The starting design was an antibody Fv directed at a ferredoxin family protein.

Target sequence: MKIYINEEFCSGCGICIEFCPKKILIPSSSLSKKGVFPPMVNKIEECTECKICELYCSDFAIAVEGDNHE

Starting Fv: VH: EVQLVESGGGLVKPGGSLRLSCAASGFTISNNLMNWVRQAPGKGLEWVGRILGRGKSGPTDYAAPVKGRFTISRDDSKNTLYLQMNSLKSEDTAVYYCTTNIWNYRTGGSPMYWGQGTLVTVSS VL: QSVLTQPPSVSGAPGQRVTISCTGSSSNIGAGWDVYWYQQLPGTAPKLIIYGDDYRRSGVPDRFSASKSGPSASLAITGLQAEDEADYYCQSYVFDGILLTVFGTGTKVTVL

Numbering is sequential along each chain. All structures and binding outcomes were computed, and none was measured experimentally.

VH CDR-H2 lay against target I15, Y56, S58 and D59, while CDR-H3 covered target C13, G14, I17, P27 and F37. The VL loops met target E18, F19, P21 and K23, along with the helix bearing I52, L55 and Y56. This design was the first baseline, the best design so far, from which each mutant was made.

## Mutant 1

Versus the baseline, VH L33V/L52M/R54S was predicted to bind far worse. VH V33 shifted from target F19 to I15, and VH M52 added packing on F19. Serine at VH 54 kept only a backbone hydrogen bond to target S58, giving up the arginine's salt bridge to D59 and hydrogen bond to S11, which may explain part of the decline.

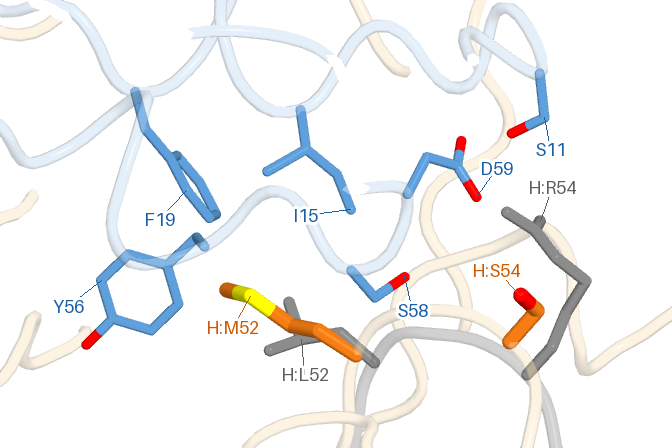
VH R54S and L52M near target S11, I15, F19, Y56 and D59, with old side chains gray, new ones orange and target residues blue. In every panel, a dashed line is a polar contact in that particular model; some don't hold up in repeat predictions, and the text doesn't count them.

## Mutant 2

With VH L52V and VL G32W/W33Y, the binder was predicted to underperform the baseline by a wide margin. VH V52 no longer reached target I15. VL W32 lost the glycine's backbone hydrogen bond to target K23, and VL Y33 retained P21 but released F19 and I52. No single replacement could be blamed.

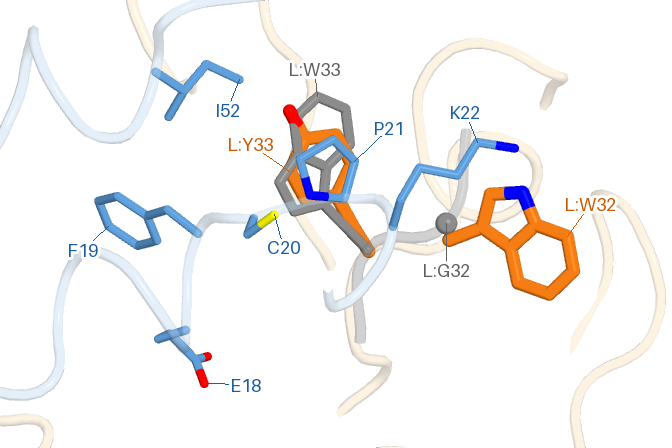
VL W33Y and G32W near target F19, P21, K22 and I52.

## Mutant 3

When VL G32K/G97S/I98Y was introduced, predicted affinity fell sharply. The mutant could not be placed reliably on the target, so its contacts were unknown. A lysine at VL 32, beside target K22 and K23, could plausibly have been repelled.

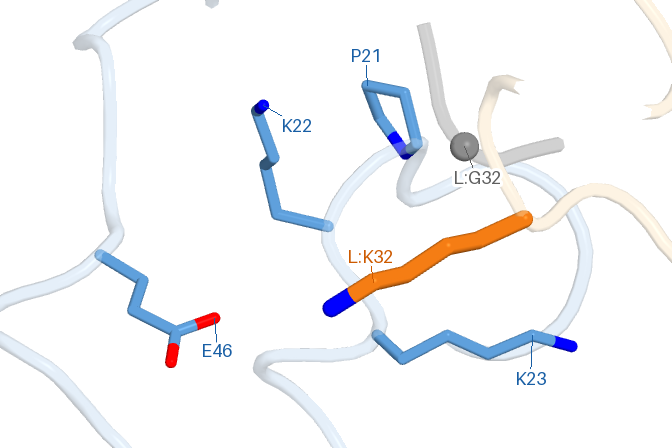
VL G32K near target P21, K22, K23 and E46.

## Mutant 4

After VH G53K and VL Y36N/F95N, the binder was predicted to bind more loosely. VH K53 gained contacts, including a salt bridge to target D59, but VH R54 lost its own. The small asparagines gave up the VL Y36 hydrogen bond to target E18 and the VL F95 packing on L55, probably offsetting any gain.

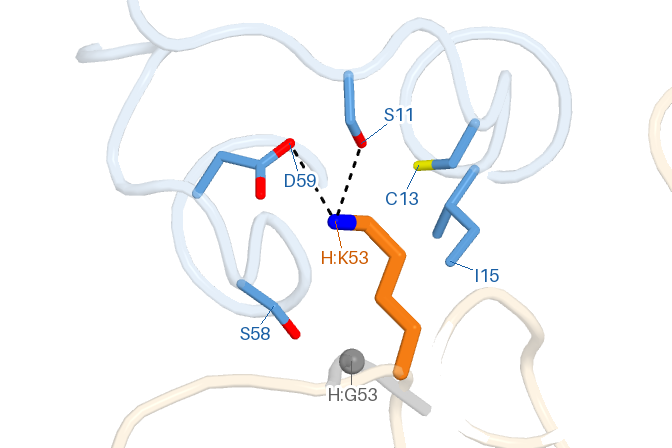
VH G53K near target S11, C13, I15, S58 and D59.

## Mutant 5

Versus the baseline, VH R54I was predicted to bind worse. Isoleucine only grazed target S58 and D59, and could form neither the salt bridge to D59 nor the hydrogen bond to S11. This isolated replacement suggested that the arginine's charged, polar tip mattered.

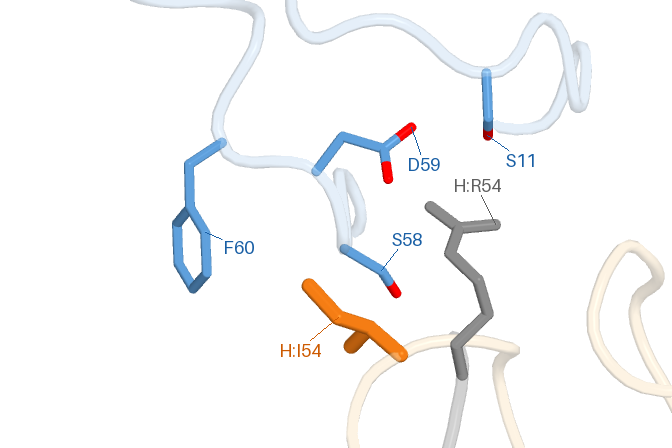
VH R54I near target S11, S58 and D59.

## Mutant 6

Carrying VH L52R/Y105F and VL L99K, the binder was computed to perform far below the baseline, and no dependable binding pose emerged. Both leucines had rested on a hydrophobic patch formed by target I15, F19 and Y56, where burying positive charges was probably costly.

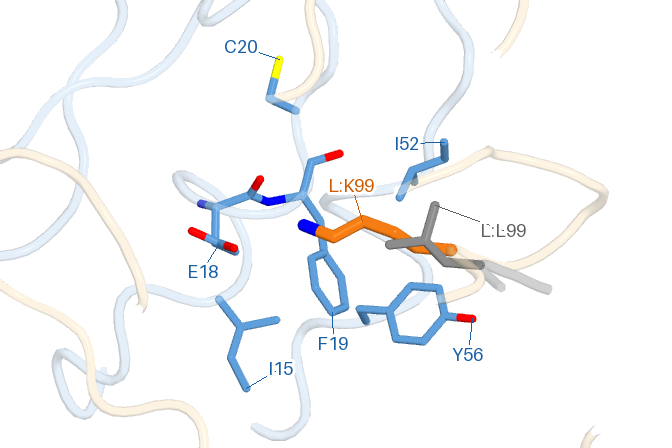
VL L99K near target I15, F19, I52 and Y56, with the mutant laid onto the baseline pose.

## Mutant 7

When VL D34N was introduced, predicted affinity held. The aspartate in CDR-L1 had formed a salt bridge with target K23 while lying close to the like-charged E18. Neutral asparagine hydrogen-bonded to both, so the lost attraction and relieved repulsion may have cancelled. The baseline kept aspartate.

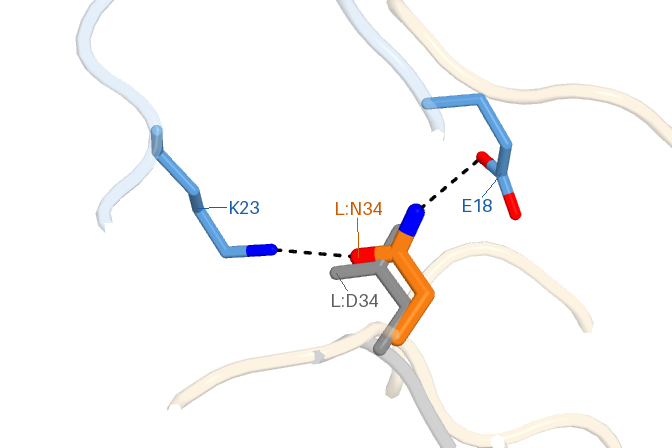
VL D34N near target E18 and K23.

## Mutant 8

After VH G108D, the binder was expected to bind as before. The CDR-H3 glycine had only brushed target P27, and aspartate made no lasting contact, consistent with a peripheral position. The replacement was not kept.

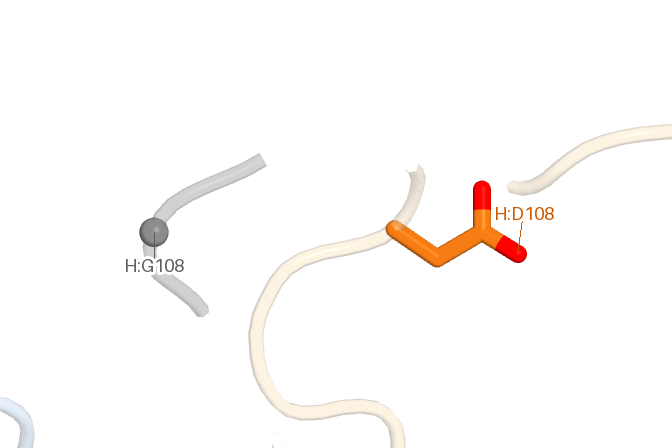
VH G108D, with the baseline laid onto the new pose and no target residue close enough to draw.

## Mutant 9

Versus the baseline, VL I98T was predicted to bind worse. Both side chains made only marginal contact with target Y56 from CDR-L3, so the contacts did not explain the decline.

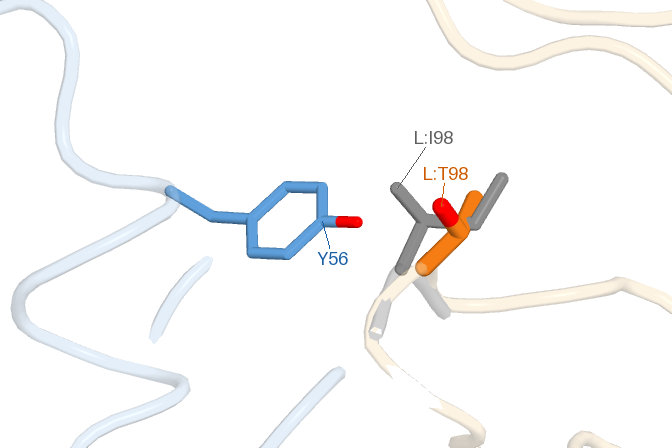
VL I98T near target Y56.

## Mutant 10

With VH G53N/Y105D and VL L99I, the binder was predicted to perform like the baseline, which stayed unchanged. VH N53 hydrogen-bonded to target S58, and VL I99 added packing on I52. VH D105 kept target F37 but lost P27 and the S28 backbone, while the VH R54 salt bridge disappeared. Gains and losses may have balanced.

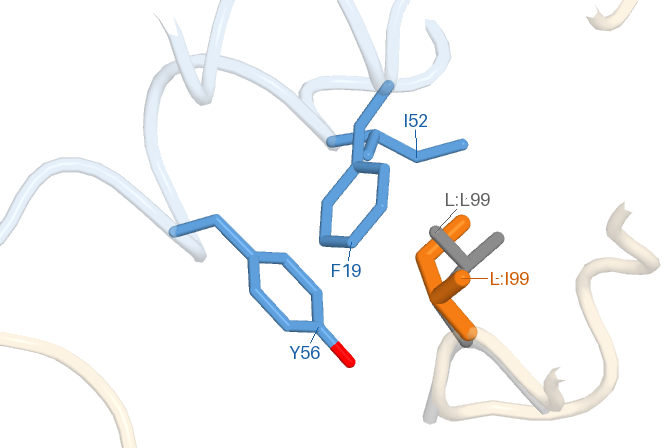
VL L99I near target F19, I52 and Y56.

## Mutant 11

When VH W103F was introduced, predicted affinity rose, and this mutant became the baseline. Phenylalanine in CDR-H3 packed against target C13, G14, I17 and P27, just as tryptophan had. The smaller, wholly nonpolar ring may have fitted this surface more easily, although the contacts alone did not show why.

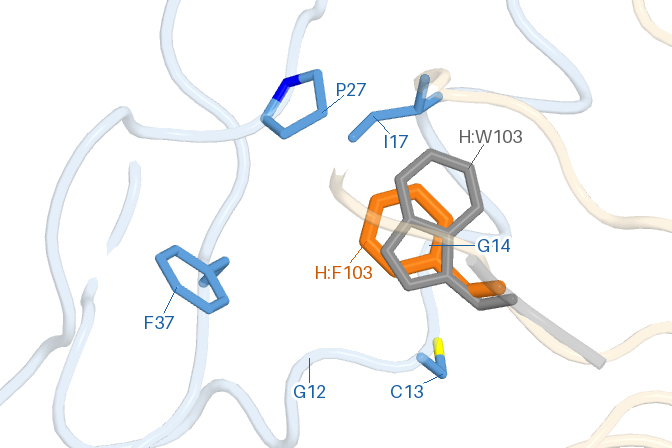
VH W103F near target C13, G14, I17 and P27.

## Mutant 12

After VH G109Q and VL G32Q/D34N, the binder was predicted to bind more loosely. VH Q109 lost a slight contact with target E18, VL Q32 kept the backbone bond to K23, and VL N34 hydrogen-bonded to E18 and K23. Since D34N alone had been neutral earlier, losing one or both glycines was the likelier cause, perhaps through altered loop geometry.

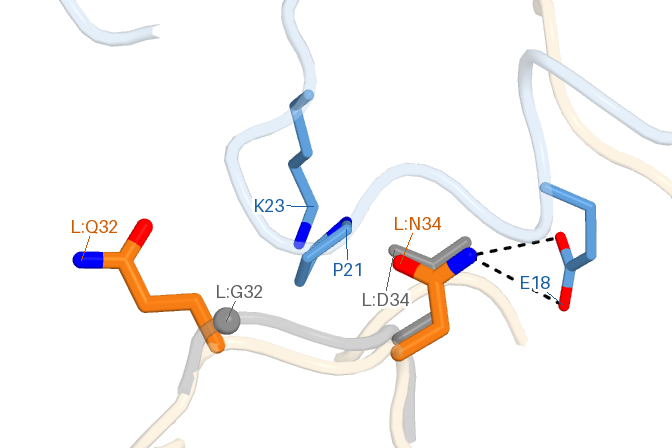
VL D34N and G32Q near target E18, P21 and K23.

## Mutant 13

Versus the baseline, VL L99I was predicted to bind equally well. Isoleucine preserved the packing on target F19 and Y56 and the backbone bond to Y56, and also reached I52. Either aliphatic side chain appeared to suit this patch, and leucine was retained.

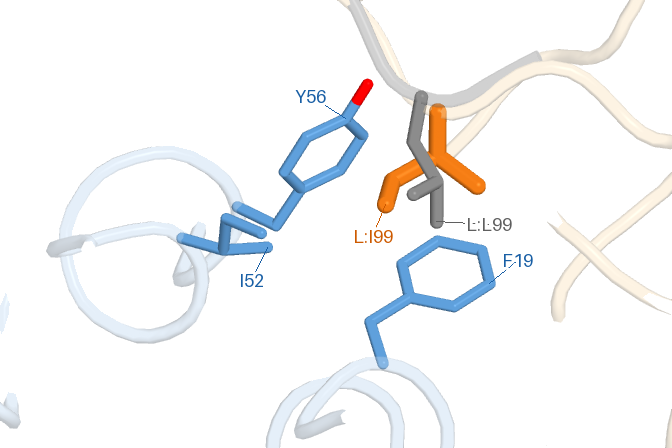
VL L99I near target F19, I52 and Y56.

## Mutant 14

Carrying VH S110T/M112H and VL W33F, the binder was predicted to outperform the baseline and replaced it. VH T110 packed against target E18, and VH H112 hydrogen-bonded to it where methionine had made no stable contact. VH N101 also gained a bond to E18, and VL D34 no longer crowded that carboxylate. VL F33 kept target P21 and I52 but released F19. Better pairing of E18 was a plausible cause, though no replacement was tested alone.

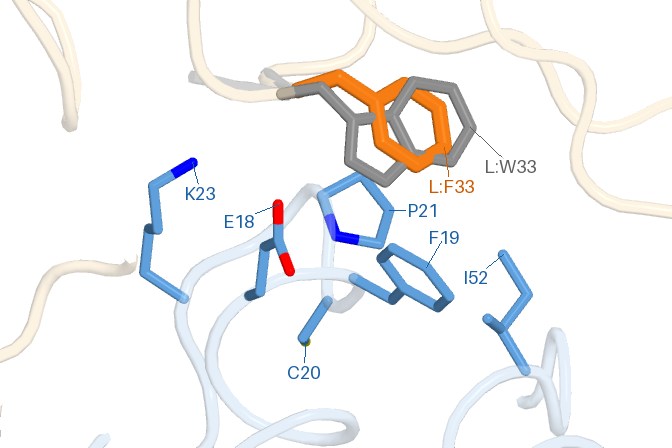
VL W33F near target F19, P21 and I52.

## Mutant 15

When VH G53L and VL D34N/D96S were introduced, predicted affinity fell. VH L53 added packing on target C13, I15 and S58, but VH F103 lost C13 and P27, and VH H112 lost its bond to E18. VL N34 traded the K23 salt bridge for hydrogen bonds, and VL 96 stayed off the target. The bulkier leucine may have displaced CDR-H3 contacts.

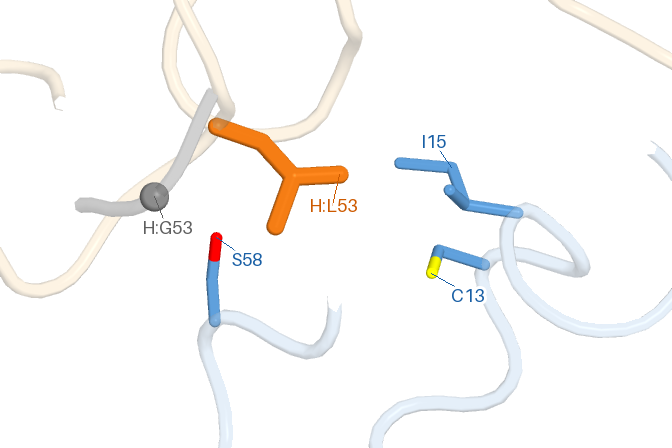
VH G53L near target C13, I15 and S58.

## Mutant 16

After VH N31V and VL G32W/D34Q, the binder was predicted to bind far more loosely. VH 31 remained barely in reach of target C13. VL W32 packed against target K22 but lost the backbone bond to K23, while VL Q34 exchanged the K23 salt bridge for packing there and bonds to the I17 and E18 backbone. Weaker anchoring of K23 probably contributed.

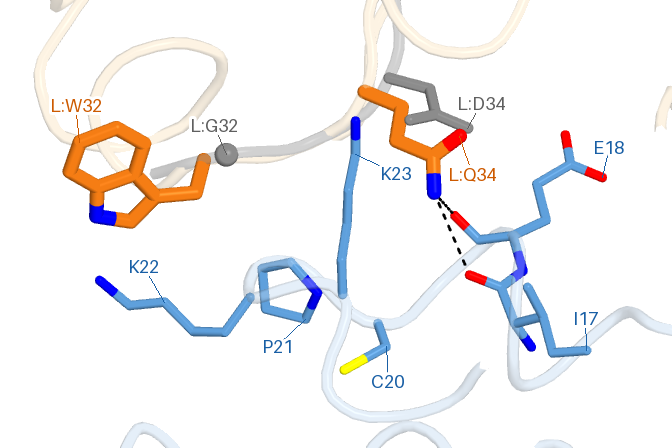
VL D34Q and G32W near target I17, E18, K22 and K23.

## Mutant 17

Versus the baseline, VH I29F was predicted to bind about equally well and was not kept. Neither side chain at this CDR-H1 position engaged the target.

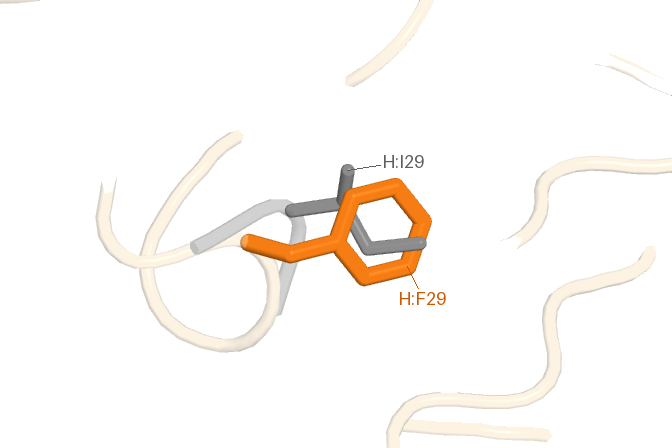
VH I29F, with no target residue close enough to draw.

## Mutant 18

With VH Y105A, the binder was predicted to perform like the baseline, and tyrosine was retained. By this stage the tyrosine packed only against target F37, a contact that alanine preserved, so the ring appeared dispensable.

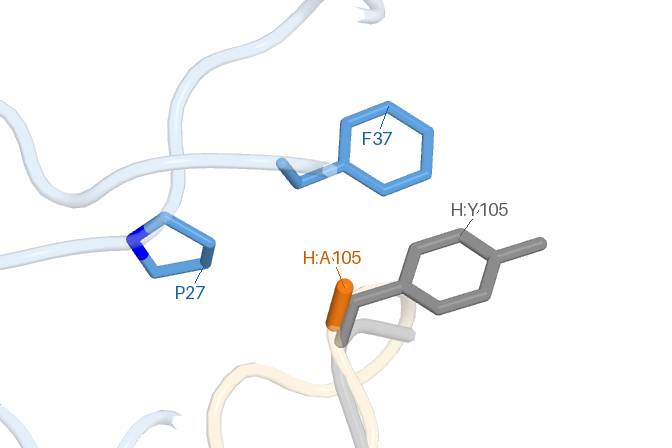
VH Y105A near target P27 and F37.

## Final design and target preferences

The best design was mutant 14, carrying VH W103F/S110T/M112H and VL W33F. It was predicted to bind far better than the starting Fv, with a confidently modelled interface.

Final Fv: VH: EVQLVESGGGLVKPGGSLRLSCAASGFTISNNLMNWVRQAPGKGLEWVGRILGRGKSGPTDYAAPVKGRFTISRDDSKNTLYLQMNSLKSEDTAVYYCTTNIFNYRTGGTPHYWGQGTLVTVSS VL: QSVLTQPPSVSGAPGQRVTISCTGSSSNIGAGFDVYWYQQLPGTAPKLIIYGDDYRRSGVPDRFSASKSGPSASLAITGLQAEDEADYYCQSYVFDGILLTVFGTGTKVTVL

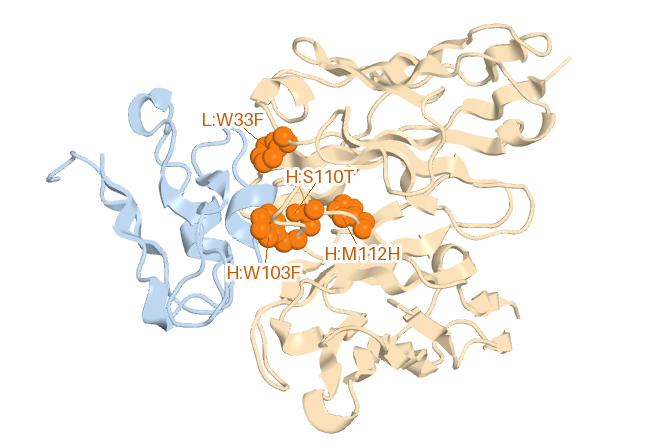
The final complex, with the target pale blue, the binder pale orange and side chains that differ from the start as orange spheres.

The predictions favored hydrophobic cover for target I15, F19, P21, I52, L55 and Y56, supplied by VH L33 and L52 and by VL F33, F95 and leucine or isoleucine at 99. At VH 103, phenylalanine was preferred to tryptophan against target C13, G14, I17 and P27.

Among polar contacts, the predictions favored surrounding target E18 with hydrogen-bond donors, namely VH N101 and H112 and VL Y36 and Y93, with VH T110 packed alongside. Target D59 was best served by arginine at VH 54, and target K23 by the VL G32 backbone with aspartate or asparagine at VL 34. VH 29, 105 and 108 tolerated the replacements tried.

The predictions argued against removing VH R54 or placing threonine at VL 98. On evidence from combined replacements only, they also disfavored any side chain tried at VL 32, lysine or leucine at VH 53, asparagines at VL 36 and 95, and positive charges on the hydrophobic patch.